# Nanobody mutations at the surface of a ChsH2 zinc ribbon protein

A loop tryptophan followed by two prolines is the most distinctive feature of this site, which otherwise consists mostly of strands bearing both aromatic and polar side chains. The target is a ChsH2 rubredoxin-like zinc ribbon domain-containing protein from Nitrosopumilaceae, possibly a single domain of it, and the binder is a nanobody. All structures and binding outcomes here come from a structure prediction model, and none has been measured in an assay.

Target sequence: MNFESELKKGIFMISECTHCNETVWPPSEYCNRCFKEVSWGKSPSEGKIMEFSRQNKNYFCLVEIKKGVRIIGSISSGTPNIGQNIRLDRCGIKDGNYFFEMSLI

Starting nanobody: QVQLAESGGGLVQPGGSLRLSCSASGGTPGLILMGWYRQAPGKQRELVASILMSDPSNTNYADSVKGRFTISRDNVEKRVYLEMNNLKPEDTAVYYCNAWSVFGKYWGQGTQVTVSS

The two are predicted to dock like this:
């Protein structure tokens, strides 16, 4: 199982070390501490906004999905606030670039 | 993991020009937004300019640098530039490259810009 191949299908996978059970983030096929293989699991679908940035009309949110896993993605509508929950709506690869799209809950 | 490397800082006289460069390496398919921040002694780090990696016409500037500074990116490489013209003593600061990636935020080590007669 490969992070990029699942992301192309719209599936966000998170890796954990098979030896020490720590989350491996950013995603990798091997644990940086143990050098053992990882196991893959589907990400939780919700997270909490830790920080956000505005670039003209666009909002980008730094979101904690689970302990040790933070992603940055775009918000489709509304104005984000720190501490607000989001739902991960879509993810994938577009024009060679990874993306996450989120909505405020 | 994204790594950022700045270059182009230095000493310049008031009214002069400098061009800063920042290259991103590693994990770069996730880059969303890149830009420049600066921090003068005793002051908070402030945004100077930012550019959307998917649409390089989408740029943003601090009011204090509008018309004097231009942010741009290389069309092929994950590299951004800050062209700084008509430099003033008030522009003296450490300039930091910043990137927002799907995997997190990243900072460069900074490059000193000193505008002095």
């Amino acid at each position: 199982m490969n992070f990029e191949s699942e992301l192309k299908k719209g599936i966000f996978m998170i890796s954990e070390c098979t030896h020490c059970n720590e989350t491996v983030w950013p995603p990798s096929e091997y644990c940086n501490r143990c050098f053992k293989e990882v196991s893959w699991g589907k990400s939780p679908s919700e997270g909490k906004i830790m920080e956000f940035s505005r670039q003209n009309k666009n909002y980008f949110c730094l979101v904690e999905i689970k302990k040790g896993v933070r992603i940055i993605g775009s918000i489709s509508s509304g104005t984000p606030n720190i501490g607000q929950n989001i739902r991960l709506d879509r993810c994938g690869i577009k024009d060679g670039n990874y993306f996450f799209e989120m909505s405020l809950i | 993991q994204v790594q950022l490397a700045e270059s182009g800082g230095g000493l310049v006289q008031p009214g002069g020009s400098l061009r800063l460069s920042c290259s991103a390496s590693g994990g770069t398919p996730g880059l969303i937004l890149m830009g420049w921040y600066r921090q003068a002694p005793g002051k908070q780090r402030e945004l100077v300019a930012s550019i959307l990696m998917s649409d390089p016409s989408n740029t943003n500037y601090a009011d204090s640098v509008k018309g004097r500074f231009t942010i741009s990116r290389d069309n092929v490489e994950k590299r951004v530039y800050l062209e700084m013209n008509n430099l003033k003593p008030e522009d003296t600061a450490v300039y930091y490259c910043n990137a927002w990636s799907v995997f997190g935020k990243y900072w460069g080590q900074g490059t000193q810009v000193t505008v002095s007669s």

Numbering is sequential along each chain and follows no antibody scheme. In the starting model, the binder's CDR1 meets the target's Tyr98, Phe60 and Ile72, while CDR2 hydrogen-bonds to the target's Gln55 and Asn56. CDR3 spans the target's surface from Glu51 to the Trp25 loop. Each step mutates the baseline, meaning the best design so far, and is compared with it.

## 1. Position 104

Isoleucine in place of Gly104, in the binder's CDR3, is predicted to be very damaging. The glycine only grazes the target's Leu62 and Ile72, yet with isoleucine the model cannot place the nanobody reliably. The loop may need glycine's backbone freedom, or may have no room for a branched side chain. The starting design remains the baseline.

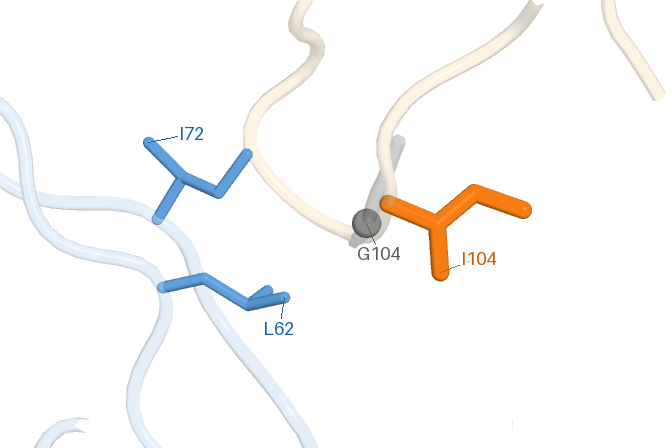
Isoleucine in place of Gly104 near the target's Leu62 and Ile72, with the old side chain gray, the new one orange and target residues blue. Here and below, any dashes link polar atoms that lie close in one sampled model; only those that persist from model to model count as bonds in the text.

## 2. Position 53

With tryptophan in place of Met53 in CDR2, computed binding goes up. The methionine has no consistent partner, and the tryptophan only brushes the target's Asn97. However, the backbones of the binder's Gly30 and Leu31 gain hydrogen bonds to Asn97, so the large ring may help indirectly by positioning CDR1. Trp53 joins the baseline.

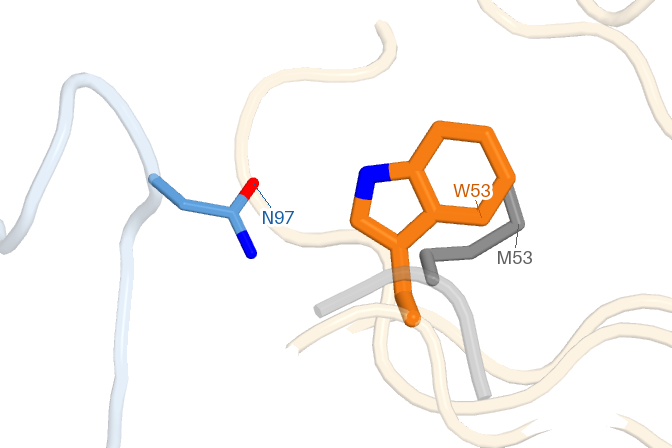
Tryptophan in place of Met53, with the target's Asn97.

## 3. Positions 29, 30 and 58

Serine in place of Pro29 and serine in place of Gly30 in CDR1, with aspartate in place of Asn58 in CDR2, give a design that is superior by the score. Ser29 keeps proline's backbone hydrogen bond and packing with the target's Tyr98, and its hydroxyl reaches the backbone of the target's Gly96. Ser30 rests against Tyr98, while binder positions 30 and 31 give up their bonds to Asn97.

Asp58 preserves the bonds to the target's Gln55 backbone or side chain and to Asn56, and now engages Gln55 through its own side chain as well. A carboxylate is a natural acceptor for such amides. The binder's Phe103 also gains a backbone hydrogen bond to the target's Trp25. All three mutations are carried forward, and this step alone cannot divide the credit.

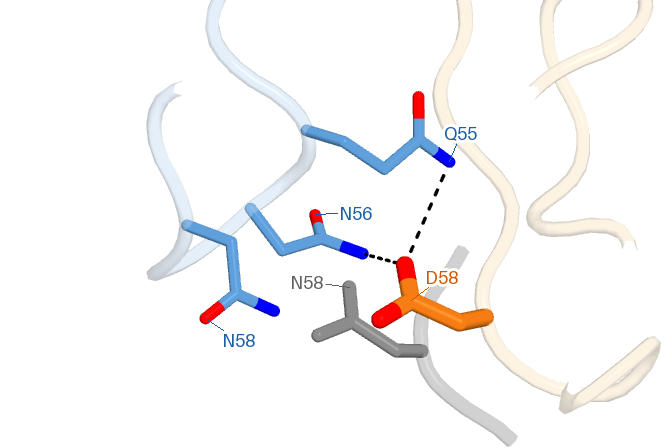
Aspartate in place of the binder's Asn58, with the target's Gln55, Asn56 and Asn58.

## 4. Position 29

Proline in place of Ser29, a return to the starting residue, is predicted to be harmful. Serine's bonds to the target's Gly96 and Tyr98 give way to faint contact, and the binder's Trp100 loses its packing against the target's Phe60. Proline does bond to Tyr98 in the starting design, so its rigid ring probably fits less well in the altered loop. Ser29 stays.

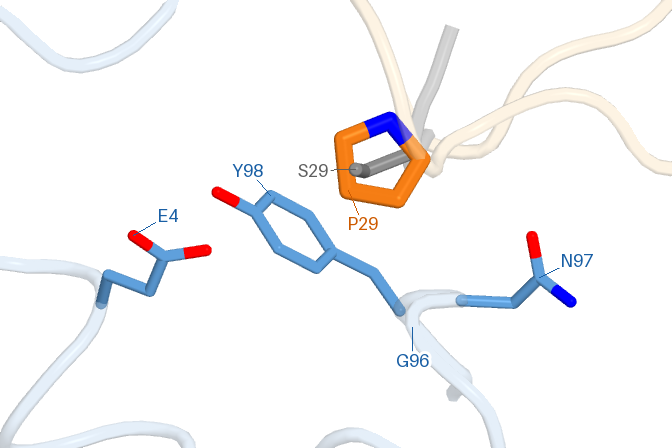
Proline in place of Ser29, with the target's Glu4, Gly96, Asn97 and Tyr98.

## 5. Position 103

Computed binding goes down sharply with isoleucine in place of Phe103 in CDR3. The phenylalanine nestles among the target's Phe3, Trp25, Pro26, Pro27 and Tyr98, whereas the mutant yields no dependable complex. Aromatic and proline rings pair well with a flat ring, which a shorter, branched side chain probably cannot imitate. Phe103 is retained.

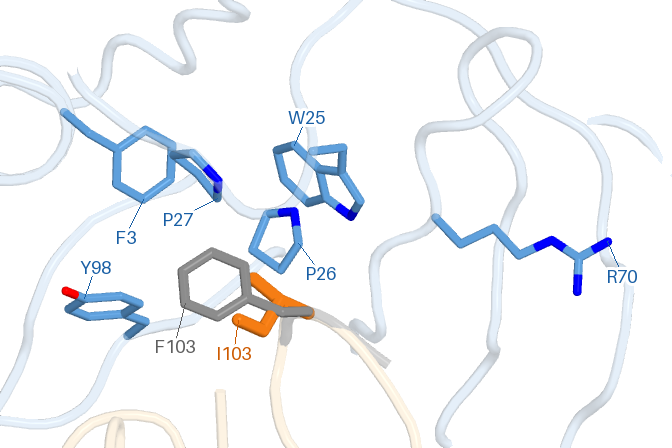
Isoleucine in place of Phe103, with the target's Phe3, Trp25, Pro26, Pro27, Arg70 and Tyr98.

## 6. Positions 50, 102 and 104

Aspartate in place of Ser50 in CDR2, tryptophan in place of Val102 and leucine in place of Gly104 in CDR3 are together far inferior by the score. Asp50 loses serine's hydrogen bonds to the target's Gln55. Trp102 keeps the backbone bond to the target's Ile72 and contact with Tyr98, but leaves Phe100 for Trp25 and Pro27. Leu104 only skims Ile72.

The binder's Ser29 also loses its hold on the target's Gly96 and Tyr98. A bulkier CDR3 may displace CDR1, though no single mutation can be blamed. None is kept.

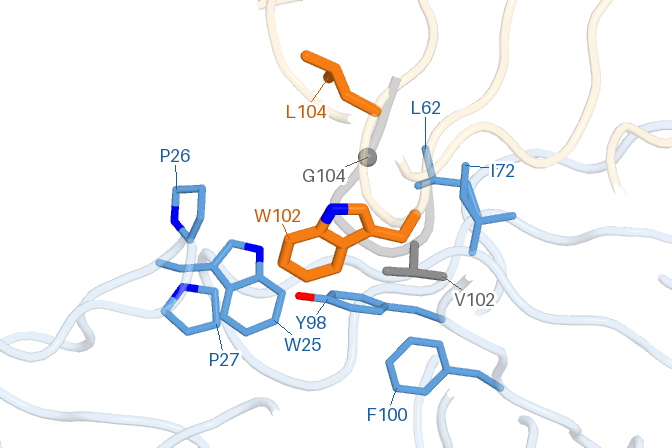
Tryptophan in place of Val102 and leucine in place of Gly104, with the target's Trp25, Pro26, Pro27, Leu62, Ile72, Tyr98 and Phe100.

## 7. Positions 28, 31 and 54

Leucine in place of Thr28 and glycine in place of Leu31 in CDR1, with arginine in place of Ser54 in CDR2, are predicted to be very harmful. All three original residues lightly touch the target's Asn97. Leu28 still does, Gly31 has no regular contact, and the new arginine leans on Asn97.

Meanwhile, the binder's Ser29 loses its bond to Gly96 and packing with Tyr98, and Phe103 its bond to Trp25. Removing the Leu31 side chain could loosen CDR1, but the effects are not separable. The baseline is unchanged.

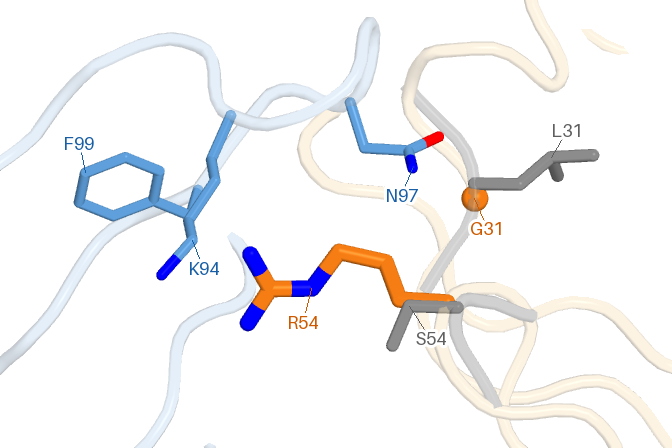
Arginine in place of Ser54 and glycine in place of Leu31, with the target's Lys94, Asn97 and Phe99.

## 8. Position 50

Phenylalanine in place of Ser50 is inferior by the score. Serine hydrogen-bonds to the target's Gln55, whereas the ring makes only glancing contact with it. A nonpolar side chain presumably leaves that amide short of a partner. The mutation is dropped.

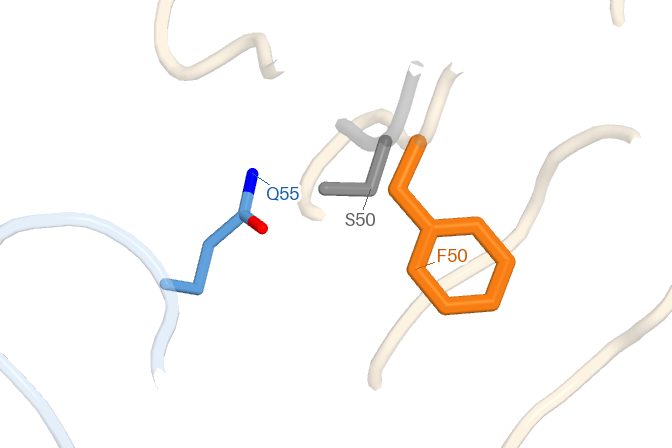
Phenylalanine in place of Ser50, with the target's Gln55.

## 9. Position 53

Glutamine in place of Trp53 is predicted to be damaging. The light touch on the target's Asn97 disappears, as does the bond from the binder's Phe103 backbone to the target's Trp25. Direct contacts explain little here, but glutamine and methionine are both slender and flexible, which suggests that the ring's bulk supports the binder's loops. Trp53 stays.

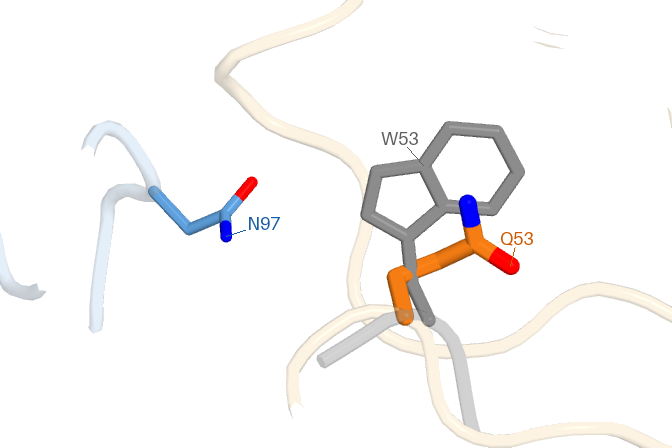
Glutamine in place of Trp53, with the target's Asn97.

## 10. Position 50

Computed binding goes down with glycine in place of Ser50. The hydrogen bonds to the target's Gln55 are lost, leaving marginal contact. Since both removing the side chain and substituting a large nonpolar one do harm, polar bonding seems to matter more than size. The baseline stands.

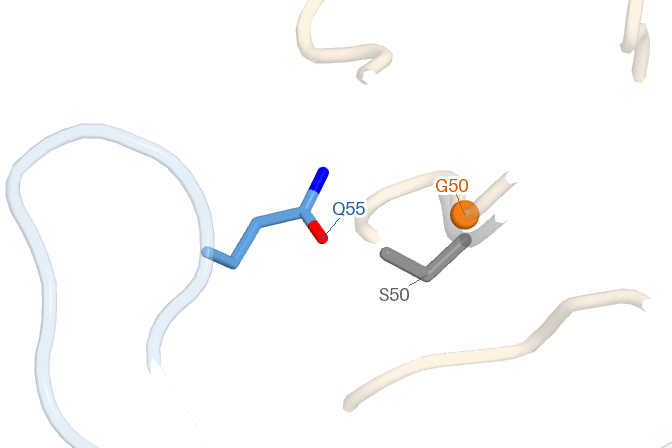
Glycine in place of Ser50, with the target's Gln55.

## 11. Position 33

Glutamate in place of Leu33 in CDR1 is predicted to be severely damaging. The leucine lies against the target's Gln55 and Phe60, and with glutamate no trustworthy binding arrangement emerges. Burying a charge beside the phenyl ring would probably cost hydration with little in return. Leu33 is kept.

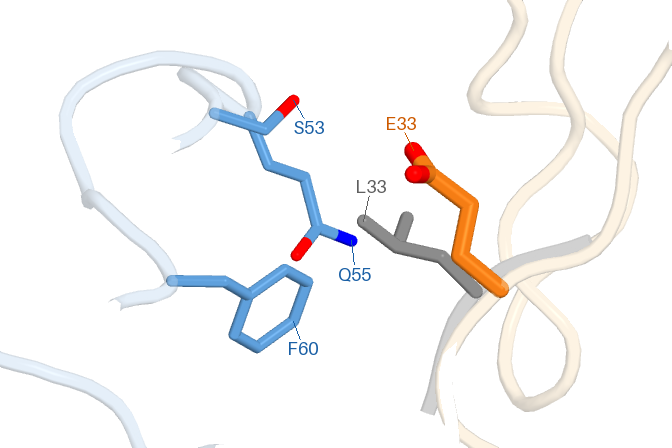
Glutamate in place of Leu33, with the target's Ser53, Gln55 and Phe60.

## 12. Position 102

Leucine in place of Val102 is far inferior by the score. Valine fits against the target's Tyr98 and Phe100 while its backbone bonds to that of Ile72. With leucine, the model finds no convincing placement. Both are hydrophobic, so shape is the likely issue: valine is compact and favors an extended backbone. Val102 remains.

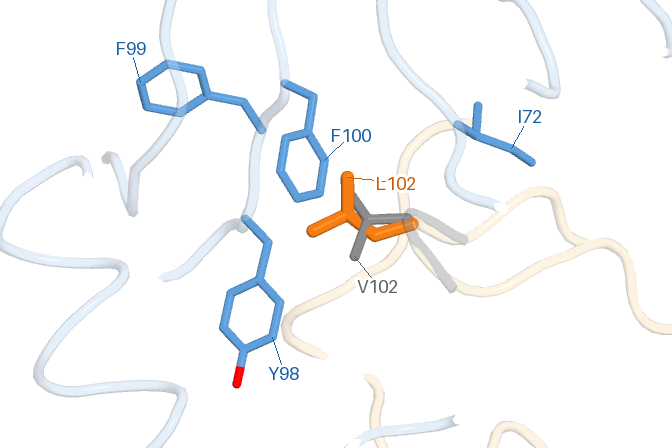
Leucine in place of Val102, with the target's Ile72, Tyr98, Phe99 and Phe100.

## 13. Position 58

With threonine in place of the binder's Asp58, computed binding goes down steeply. Hydrogen bonds to the target's Gln55 and Asn56 fade to slight contact. The binder's Thr59 also loses its bond to Asn56, and Ser30 its packing with Tyr98. Threonine is polar but probably lacks the reach and planar end group that aspartate and asparagine share. Asp58 is retained.

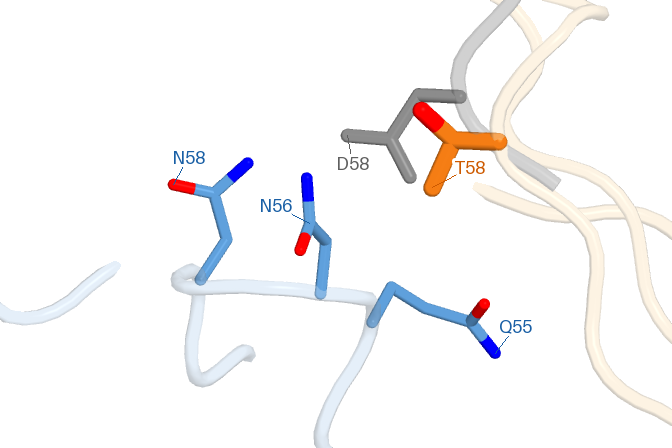
Threonine in place of Asp58, with the target's Gln55, Asn56 and Asn58.

## 14. Position 50

Arginine in place of Ser50 is predicted to be advantageous. It maintains the hydrogen bonds to the target's Gln55 and adds bonds to the target's Ser53 and the backbone of its Arg54. A long side chain ending in hydrogen-bond donors appears well suited to this polar stretch of strand. Arg50 enters the baseline.

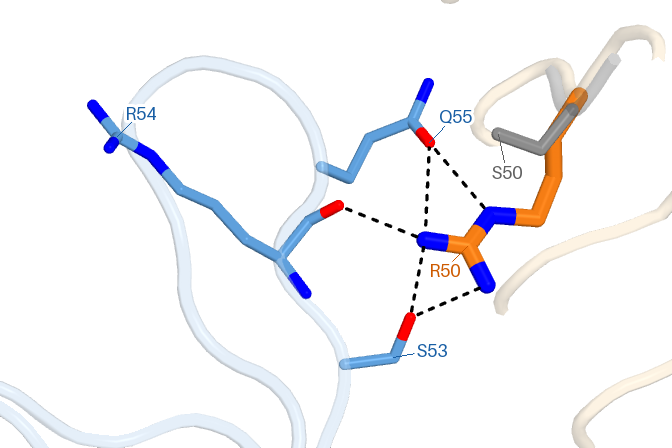
Arginine in place of Ser50, with the target's Ser53, Arg54 and Gln55.

## 15. Position 30

Glycine in place of Ser30 is predicted to be tolerated, with essentially no change. Contact with the target's Tyr98 thins, and the binder's Ser29 loses its bond to the target's Gly96. Neither interaction therefore seems essential in this setting. With nothing gained, the baseline keeps Ser30.

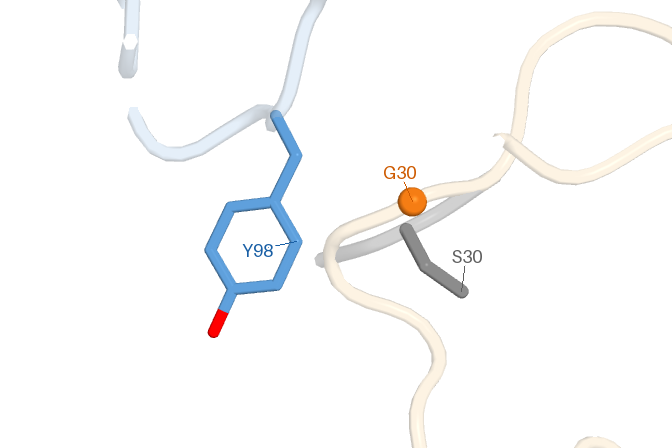
Glycine in place of Ser30, with the target's Tyr98.

## 16. Position 32

Threonine in place of Ile32 in CDR1 is predicted to be harmful. Isoleucine contacts the target's Phe60 and Ile72, while the smaller, more polar threonine reaches only Phe60. A new bond from the binder's Ser29 backbone to the target's Asn97 apparently cannot offset the lost hydrophobic packing. Ile32 stays.

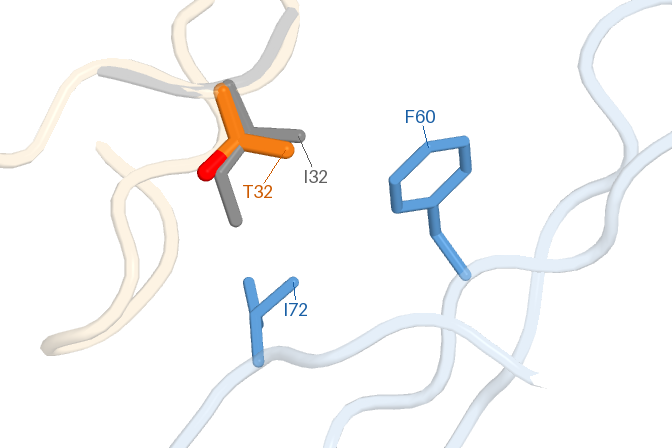
Threonine in place of Ile32, with the target's Phe60 and Ile72.

## 17. Positions 33, 54 and 58

Isoleucine in place of Leu33, tyrosine in place of Ser54 and leucine in place of Asp58 send computed binding far down. In the baseline, Leu33 meets the target's Gln55 and Phe60, Ser54 grazes Asn97, and Asp58 bonds to Gln55 and Asn56. The mutant cannot be modelled on the target with any certainty. Leucine's inability to form aspartate's side-chain bonds is a plausible cause, but the other mutations may contribute. None is adopted.

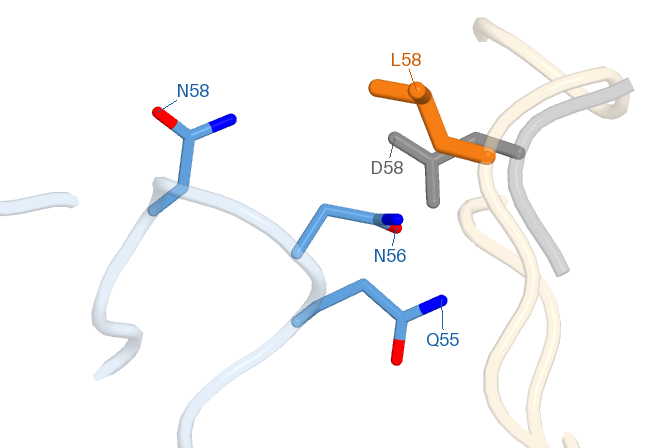
Leucine in place of Asp58, with the target's Gln55, Asn56 and Asn58.

## What the predictions favor

The best design is the baseline set in step 14, which differs from the start by Ser29, Ser30, Arg50, Trp53 and Asp58. It is far superior to the starting nanobody by the score, and its interface is predicted with confidence.

Final nanobody: QVQLAESGGGLVQPGGSLRLSCSASGGTSSLILMGWYRQAPGKQRELVARILWSDPSDTNYADSVKGRFTISRDNVEKRVYLEMNNLKPEDTAVYYCNAWSVFGKYWGQGTQVTVSS

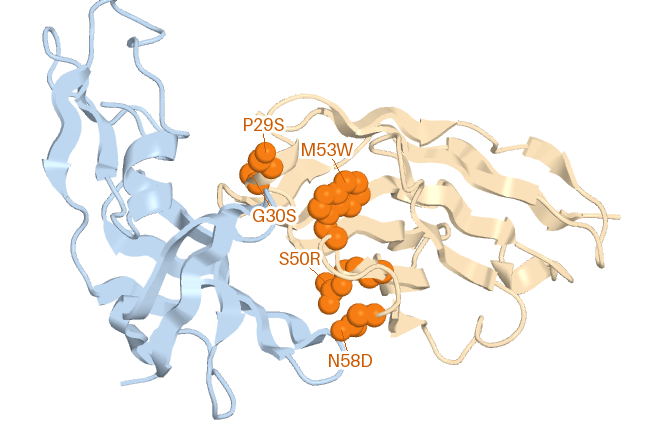
The whole final complex, with the target pale blue, the binder pale orange and side chains that differ from the start as orange spheres.

On the target's nonpolar surface, the predictions favor closely fitted side chains. The binder needs an aromatic ring at 103 for the cluster around the target's Trp25, and a compact valine at 102 for Tyr98 and Phe100. The binder's Ile32 and Leu33 suit the patch around the target's Phe60. The binder's Leu52 and Trp100 also cover that patch, and Lys105 forms a salt bridge with the target's Glu51, although these three are never varied.

Along the target's strand and loop from Ser53 to Asn56, the predictions favor hydrogen-bonding partners with enough reach: arginine at binder position 50 and aspartate at 58, though aspartate's advantage over asparagine is not isolated. Serine is preferred to proline at binder position 29, beside the target's Tyr98. Tryptophan at 53 seems to help indirectly, and position 30 accepts serine or glycine.

The predictions argue against added bulk at binder positions 102 and 104, loss of the ring at 103, a smaller polar residue at 32, a negative charge at 33, and side chains at 50 or 58 that give up the hydrogen bonds to the target's Gln55.